# Editing an antibody Fv against an HTH LysR-type protein

The target is an HTH LysR-type domain-containing protein from Pseudomonadota.

Target sequence: MARLRIKTQLLVGETIALGPGKAELLEAIGREGSISAAARAMGLSYRRAWLMIDATNRAFAEPLVALHPGARIGATLTEEGRAVVTAYRALEAALAETGERHGRAILDRLRAATEGGDGTNATDTSIASDVSTR

Starting Fv: VH: EVQLLESGGGLVQPGGSLRLSCAASGFTLSPYPMSWVRQAPGKGLELVSDIMYKPFNYATYYSDSVKDRFTISRDDSKNTLYLQMNSLRAEDTAVYYCTVRVNGILKYWGQGTLVTVSS VL: DIQLTQSPSSLSASVGDRVTITCRASQSLSEFDVEELHWYQQKPGKAPKLLIYRISNLESGVPSRFSGSGSGTDFTLTISSLQPEDFATYYCQHDYNDSVTFGGGTKVEIK

Backbone model:
């Protein structure tokens, strides 16, 4: 079945300040309470997670993650971090709803892949090698 | 003007030790991650180590080629980065650069200090 | 681990020439909302100097004849009109997970 995918990114200049990846990292921090546990949950190295947290905190007027030094670095979302993630997910939901409504006319005109909901990659290639539509 | 000045390089025998220093002027190091990057003669660039800053409890990273032999440290009160290099090998021969990460990017670089490991 | 392959490894060019250098990644660099692909210039006996960050952003003080482009696995540094001070070695660099990778470099020499 054809579907719409939307990737929502907020930029300052050419730098992505927030997108699906950073929002997921912030949520993992909120659940796990540490950088190392959040990194594991996302399949990131510890080093990458701490660089992303540092960059994210510098991108916003107030820090989104509070760090608690110790034998293991504890990490929690600030009140600002929770508000930003909540707003980002609300934005994504609103865009998805609107996109589905306005994109339906296009989705309904896409070539059917297979009857019965088979999702194999072979049928997914929906070979646009359909030559020479003029 | 930002200036990073490395020192402590020199000739050392295999198995020996050296301590590199990087003093900064015109820039306060304390709020930034820092790195050591090296370049063997006639070769490309290689990350050696990273160190975070105080909110991250000065967490460190080492490339596999130097892990357990090198120790990165910093003294923010002296605005200085260090690299302790132990059990040196011929393949550690390189110019060692001190760098500052700004928004994850290796932005400011020192002029480098040469380390030669040879009998 | 992501490998960066630069081509050509060296080239000779004249002042005024348009020069194109490529950097190919072994897998897509789209990760966590940024493509962390950067370009550095290095002159003999000097430290690398940041030219372009995150594919296409010129660092402060870098002349507008330099530009960067690309996406996914294929990235390009272009010098629109080569100047005498542009004869140097150019490196692409990517920073992803525990893999900090520099390309092998492209040496630009005077013809």
């Amino acid at each position: 079945m054809a579907r719409l995918r939307i990737k929502t990114q907020l930029l300052v200049g050419e730098t992505i300040a927030l997108g699906p990846g950073k929002a997921e990292l912030l949520e993992a921090i909120g659940r796990e309470g540490s950088i190392s546990a959040a990194a594991r949950a996302m399949g990131l190295s510890y080093r990458r997670a701490w660089l992303m947290i540092d960059a994210t905190n510098r991108a916003f007027a107030e820090p989104l993650v509070a760090l608690h030094p110790g034998a293991r670095i504890g990490a929690t979302l600030t009140e600002e971090g929770r508000a930003v993630v909540t707003a980002y997910r609300a934005l994504e939901a609103a865009l998805a709803e609107t996109g589905e409504r306005h994109g339906r006319a296009i989705l309904d005109r896409l070539r059917a892949a297979t009857e019965g909901g088979d999702g194999t990659n072979a049928t997914d290639t929906s070979i646009a090698s359909d030559v020479s539509t003029r | 003007e930002v200036q990073l000045l490395e020192s402590g390089g020199g000739l050392v025998q295999p198995g020996g030790s050296l301590r590199l220093s990087c003093a900064a002027s015109g820039f306060t190091l304390s709020p930034y991650p820092m790195s050591w990057v090296r370049q063997a003669p006639g070769k490309g660039l290689e990350l050696v180590s990273d160190i975070m800053y105080k909110p991250f409890n000065y967490a460190t990273y080492y490339s596999d080629s130097v892990k357990d032999r090198f120790t990165i440290s910093r003294d923010d009160s002296k605005n200085t980065l260090y690299l302790q290099m132990n059990s040196l090998r011929a393949e550690d021969t390189a110019v060692y650069y001190c760098t500052v990460r700004v928004n994850g990017i290796l932005k400011y670089w020192g002029q480098g200090t040469l380390v030669t490991v040879s009998s | 681990d992501i490998q960066l392959t630069q081509s050509p490894s060296s080239l000779s060019a004249s002042v005024g020439d348009r020069v194109t250098i490529t950097c190919r990644a072994s897998q897509s660099l789209s990760e966590f909302d940024v493509e962390e692909l950067h370009w550095y210039q290095q002159k003999p006996g000097k430290a690398p100097k940041l030219l372009i960050y995150r594919i296409s952003n010129l660092e402060s003080g870098v002349p507008s004849r330099f530009s960067g482009s690309g996406s996914g696995t294929d990235f390009t540094l272009t010098i629109s009109s080569l100047q005498p001070e542009d004869f140097a070695t150019y490196y692409c660099q990517h920073d992803y997970n525990d893999s900090v990778t520099f390309g092998g470099g492209t040496k630009v020499e005077i013809k």

All structures and binding changes here are computed predictions, not laboratory measurements.

## CDR-H2 and the light-chain loops

The first trial is H:I51M + L:F32Y + L:D98Y (H: and L: mark the sequentially numbered heavy and light chains; unprefixed residues are the target's). H:Ile51 in CDR-H2 grazes Trp50, L:Phe32 in CDR-L1 lies against Gly21, Met42 and Leu44, and L:Asp98 in CDR-L3 hydrogen-bonds to Ser45. The combination is predicted to impair binding. No reliable pose emerges, leaving the cause unclear.

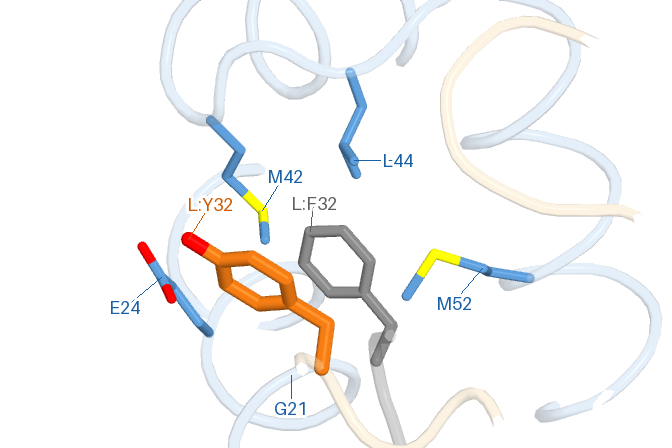
L:F32Y near Gly21, Met42 and Leu44, with the old side chain gray, the new one orange and target residues blue. These views use one predicted model apiece and draw its polar contacts as dashes; the discussion ignores those that don't recur across predictions.

Next comes H:N57S + L:F32D. H:Asn57 in CDR-H2 touches Pro69 and Ile73 and hydrogen-bonds to the Gly70 backbone. The pair is expected to leave affinity about intact. Yet the serine keeps only Ile73 and the aspartate finds no steady partner, suggesting that the lost contacts contribute little at this stage.

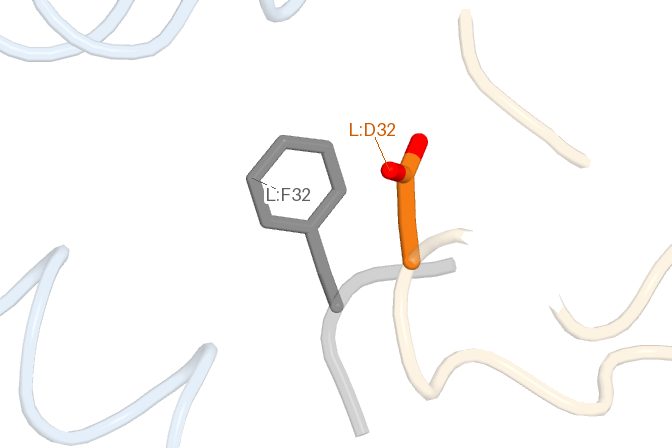
L:F32D, with the old binder overlaid on the new pose.

H:Y53R + L:D95Y replaces a CDR-H2 tyrosine hydrogen-bonded to Asp54 and Arg58, and a CDR-L3 aspartate salt-bridged to Arg47. The predicted outlook is strongly negative. There is no trustworthy pose, but both edits add net positive charge near target arginines, which may be costly.

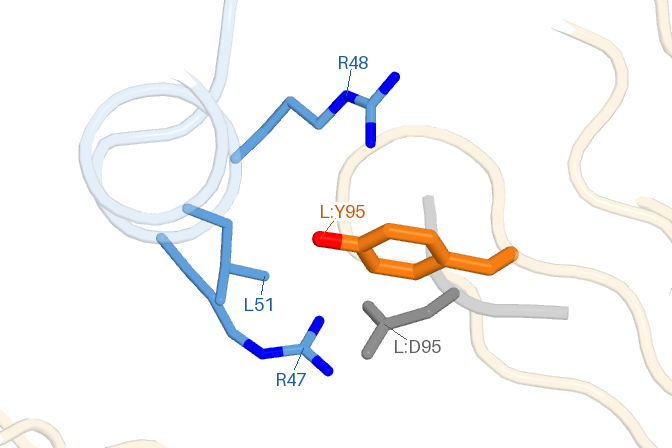
L:D95Y near Arg47, Arg48 and Leu51.

L:F32D + L:D33F swaps neighbours in CDR-L1, where L:Asp33 hydrogen-bonds to the backbone of Gly19, Gly21 and Lys22. Modelled affinity stays roughly where it was. L:Asp32 now bonds to the Gly21 backbone and L:Phe33 meets Leu44 and Met52, so the residues may partly trade roles.

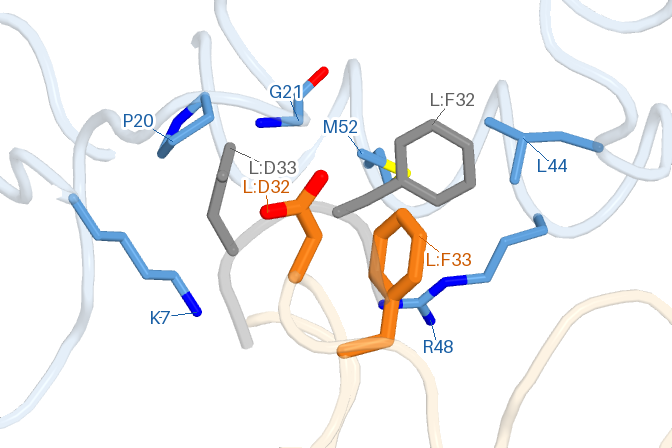
L:F32D + L:D33F near Gly21, Leu44 and Met52, with the old binder overlaid on the new pose.

## Around Lys22 and Leu44

In H:L29F + L:E31F + L:V34E, H:Leu29 (CDR-H1) and L:Glu31 (CDR-L1) have no stable target contact, while L:Val34 brushes Ile16 and Arg48. This binder is predicted to stick better, and it becomes the parent sequence. L:Phe31 rests on Leu44 and L:Glu34 reaches Lys22, while H:Phe29 stays out of contact. A ring on a hydrophobic side chain and an acid beside a lysine both make sense, though neither is tested alone.

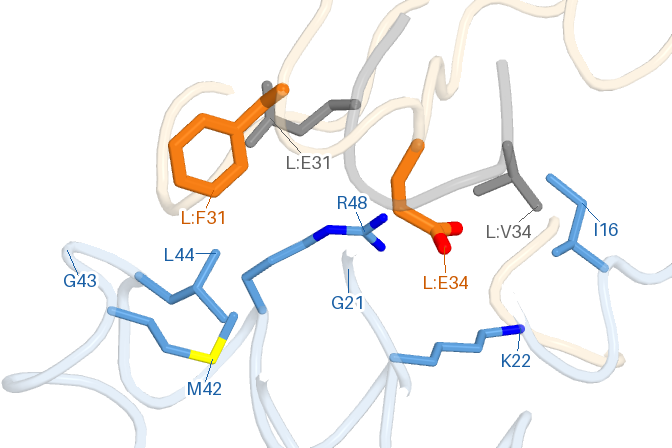
L:E31F + L:V34E near Lys22, Met42 and Leu44.

L:Y53L + L:N97Q changes a framework tyrosine lying on Glu14 and a CDR-L3 asparagine that touches Leu44 and hydrogen-bonds with Gly43, Ser45 and Arg47. Introducing them increases computed affinity, and both are carried forward. The leucine only skims Glu14, and the glutamine preserves the hydrogen bonds. The gain may be indirect, since CDR-L1 adds contacts with Met42, Pro20 and Gln9.

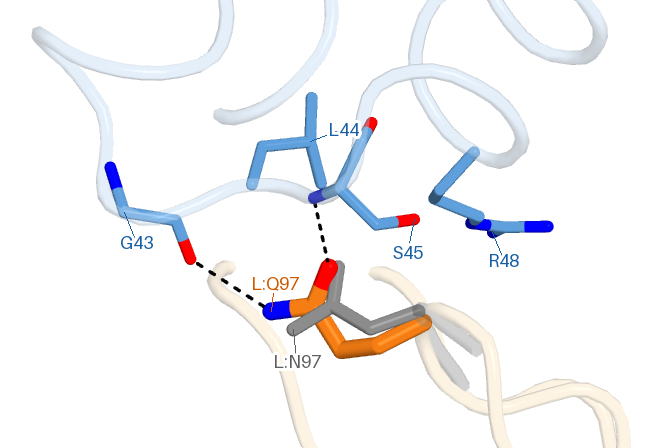
L:N97Q beside Gly43, Leu44 and Ser45.

H:M52N + L:F32Q puts amides in place of CDR-H2's H:Met52, which sits on Trp50, and L:Phe32, now covering Pro20, Gly21, Glu24 and Met42. This is predicted to impair binding severely. The asparagine still meets Trp50; the glutamine hydrogen-bonds to Glu24 but leaves Pro20 and Met42. Polar groups may be poor substitutes on these nonpolar surfaces, although the starting design tolerated L:Asp32.

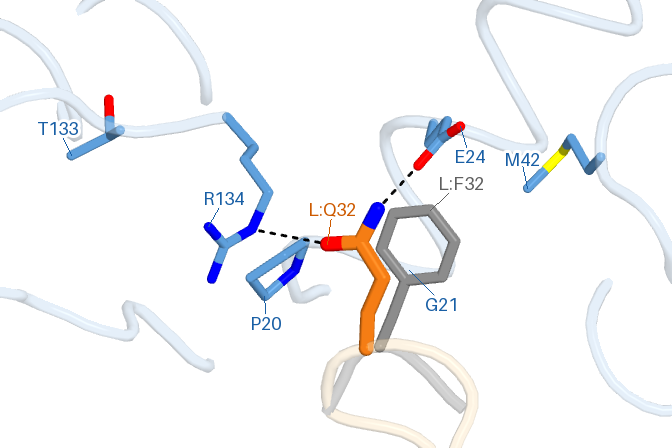
L:F32Q near Pro20, Gly21, Glu24 and Met42.

## The Trp50–Leu67 patch and its surroundings

H:F56W + L:R54I + L:S99H enlarges a CDR-H2 ring nestled among Ile35, Trp50, Ile53, Asp54 and Leu67. L:Arg54 (CDR-L2) grazes Glu14 and Thr15, and L:Ser99 (CDR-L3) has no steady partner. The edits are expected to lower affinity. The tryptophan keeps the ring's contacts and hydrogen-bonds to Asp54, the isoleucine finds Ile16, and the histidine brushes Arg47. L:Asp33 trades Lys7 and Gln9 for Arg5, but the contacts offer no clear explanation.

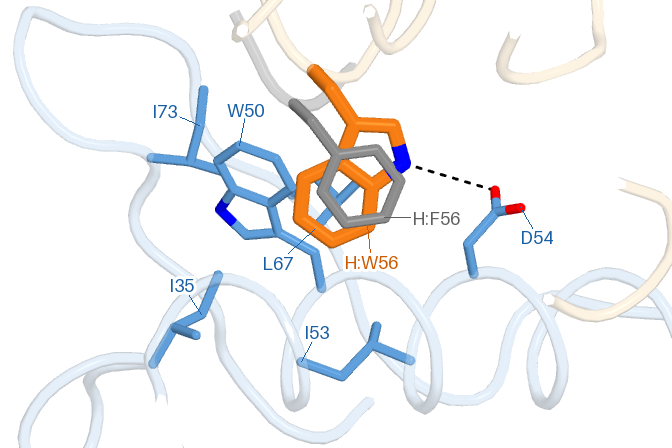
H:F56W among Ile35, Trp50, Ile53, Asp54 and Leu67.

H:P31T + H:P55I replaces a CDR-H1 proline whose backbone bonds to Arg58 and a CDR-H2 proline touching Leu67. The predicted binding outlook is neutral. Both contacts persist, plausibly because one needs only backbone and isoleucine supplies nonpolar surface for the other.

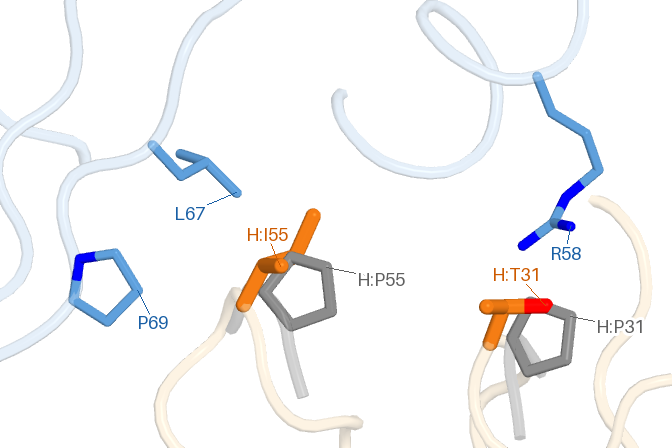
H:P31T + H:P55I near Arg58, Leu67 and Pro69.

H:N57D + L:F32Y alters the asparagine beside Ile73 and the ring over Pro20 and Met42. Predicted affinity holds about level, so the parent sequence stays. The aspartate adds Pro69 and the tyrosine matches phenylalanine's contacts, as might be expected of shape-conserving changes.

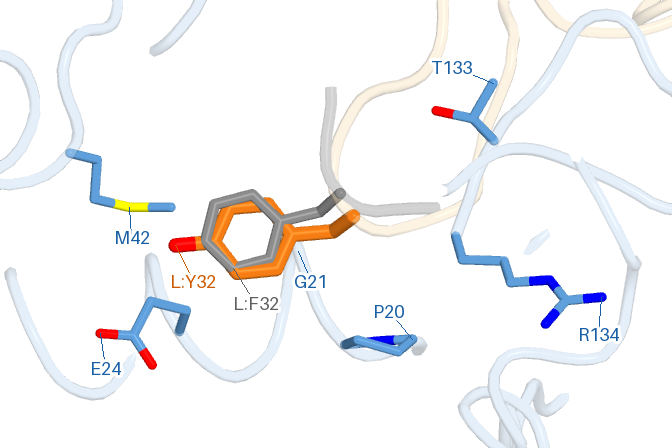
L:F32Y near Pro20, Gly21, Glu24 and Met42.

H:D50E + H:N57H + L:F32M revisits both sites and lengthens the CDR-H2 acid paired with Arg47. In the model, this binder sticks worse than the parent sequence. The salt bridge survives and the histidine adds Pro69, but the methionine exchanges Pro20 for Leu44, and L:Phe31 loses Met42. Disturbed CDR-L1 packing is one possible cause.

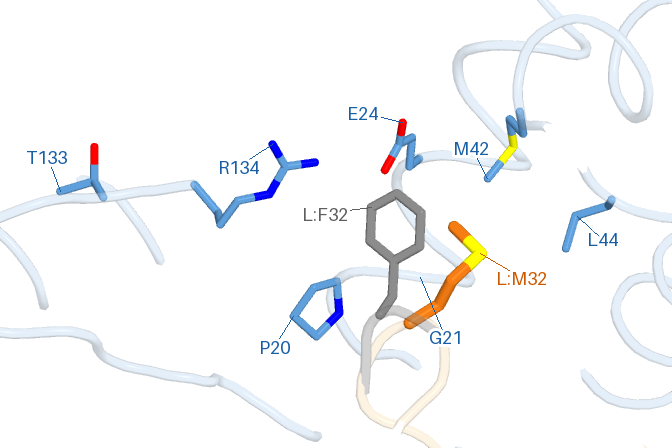
L:F32M near Pro20, Glu24, Met42 and Leu44.

H:P55I + L:L29I changes the proline on Leu67 and a CDR-L1 leucine without steady target contact. Introducing them leaves computed affinity essentially unchanged. H:Ile55 holds Leu67 and L:Ile29 remains unengaged, again suggesting that either nonpolar residue serves at H:55.

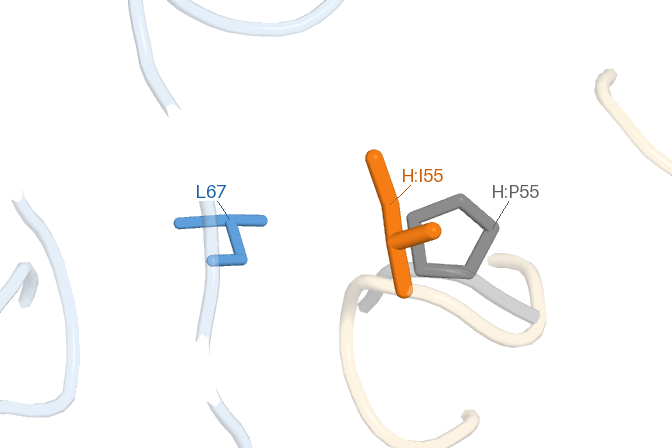
H:P55I beside Leu67.

## CDR-L1 and the Arg47–Arg48 pair

L:S30L + L:F32Y combines a CDR-L1 serine that lacks a stable partner with the ring over Pro20, Gly21, Glu24 and Met42. The pair is predicted to improve binding and enters the parent sequence. The tyrosine keeps the same contacts and the leucine makes none, so contacts do not explain the gain. L:F32Y was neutral alongside H:N57D, so the leucine may help shape the loop, but neither edit is isolated.

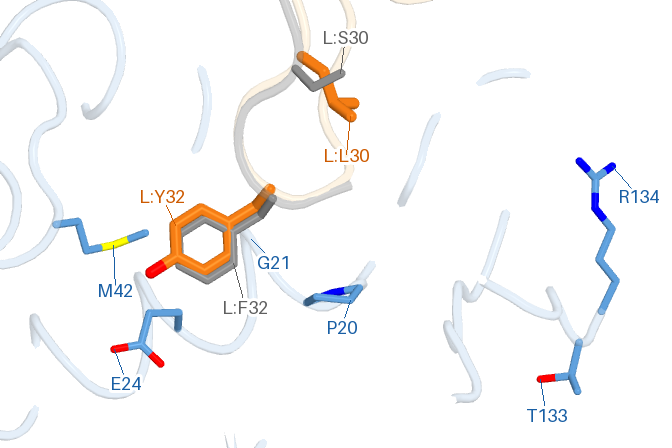
L:S30L + L:F32Y near Pro20, Gly21, Glu24 and Met42.

H:F56L + L:L53F + L:D95Y replaces the ring in the Trp50–Leu67 patch, the leucine on Glu14, and the aspartate now bridging Arg47 and Arg48. Affinity is expected to drop sharply. L:Phe53 retains Glu14, but H:Leu56 merely brushes Trp50 and L:Tyr95 forms no salt bridge. Neighbouring CDR-H2 contacts also vanish. Losing hydrophobic packing and charge pairing together likely explains the drop.

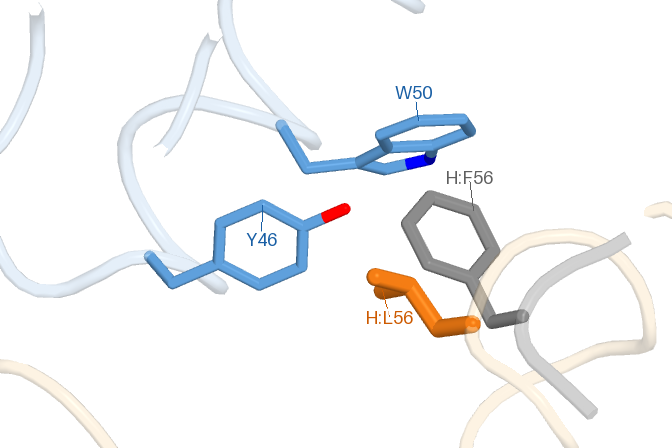
H:F56L near Tyr46 and Trp50, with the old binder overlaid on the new pose.

L:Y32W + L:D95G enlarges the ring over Pro20 and Met42 and removes the acid facing Arg47 and Arg48. The computed binding outlook is negative. Tryptophan retains tyrosine's contacts while glycine has none, making the missing salt bridges the likelier cause.

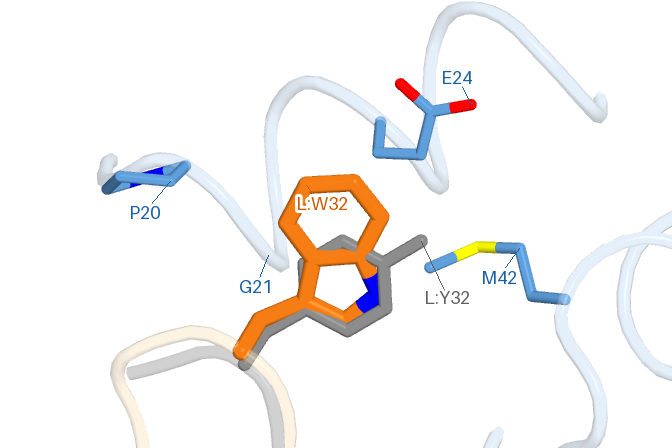
L:Y32W near Pro20, Gly21, Glu24 and Met42.

H:P33K + L:Y32W + L:E36V repeats that enlargement and replaces a CDR-H1 proline on Asp54 and a CDR-L1 glutamate skimming Arg48. Modelled affinity falls steeply. Without a dependable pose the reason is uncertain, though the binder again grows more positive opposite an arginine-rich surface.

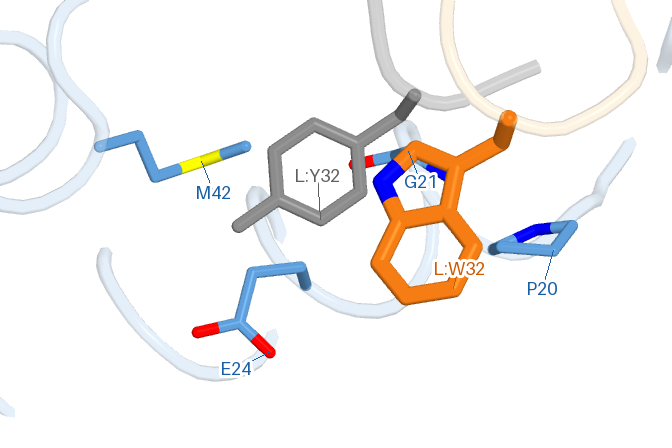
L:Y32W overlaid on the earlier design's pose, near Pro20, Gly21, Glu24 and Met42.

H:P31E + L:D33N changes the proline bonded to Arg58 and an aspartate that hydrogen-bonds to Gln9 and the Gly21 backbone while touching Lys7, Gly19 and Pro20. This binder is predicted to stick less well than the parent sequence. The Arg58 bond remains, but the asparagine keeps only Lys7, and L:Glu34 loses its salt bridge to Lys22. An acid may hold this loop in place better, although the starting design tolerated moving it to L:32.

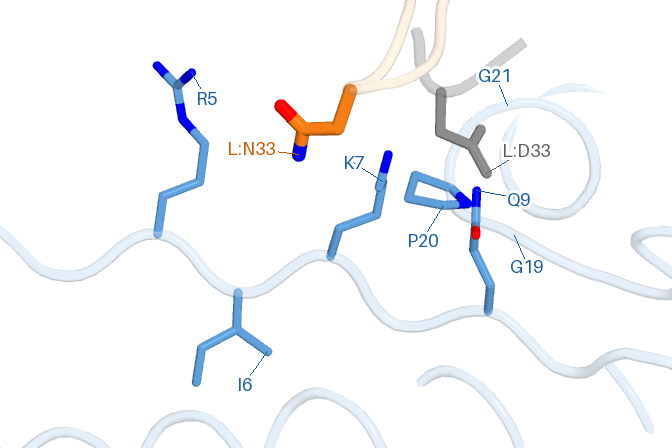
L:D33N near Lys7, Gln9, Gly19, Pro20 and Gly21.

## The whole interface

The best design carries H:L29F + L:S30L + L:E31F + L:F32Y + L:V34E + L:Y53L + L:N97Q. It is predicted to bind far better than the start, with a confidently modelled interface.

Final Fv: VH: EVQLLESGGGLVQPGGSLRLSCAASGFTFSPYPMSWVRQAPGKGLELVSDIMYKPFNYATYYSDSVKDRFTISRDDSKNTLYLQMNSLRAEDTAVYYCTVRVNGILKYWGQGTLVTVSS VL: DIQLTQSPSSLSASVGDRVTITCRASQSLLFYDEEELHWYQQKPGKAPKLLILRISNLESGVPSRFSGSGSGTDFTLTISSLQPEDFATYYCQHDYQDSVTFGGGTKVEIK

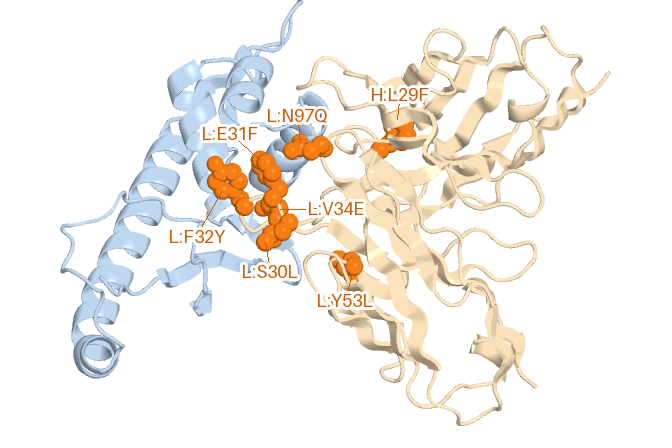
The final complex, with the target pale blue, the binder pale orange and changed side chains as orange spheres.

The predictions favor acids opposite the target's basic residues: H:Asp50 at Arg47, L:Asp95 at Arg47 and Arg48, and L:Glu34 at Lys22. They also favor polar residues that engage exposed backbone, with L:Asp33 at Gly21 and L:Gln97 at Gly43 and Ser45, and hydrogen bonds from L:Asp98 to Ser45 and H:Tyr53 to Asp54.

Nonpolar surfaces appear to want H:Phe56 in the Trp50–Leu67 patch, H:Met52 on Trp50, L:Phe31 on Met42 and Leu44, and tyrosine or phenylalanine at L:32 over Pro20. H:31, H:55 and H:57 accept some substitutions without predicted gain.

Because every trial combines edits, these assignments remain inferences. With that limit, the predictions argue against removing L:Asp95, neutralising L:Asp33, shrinking H:Phe56, making H:52 and L:32 polar together, or adding positive charge near the target's arginines.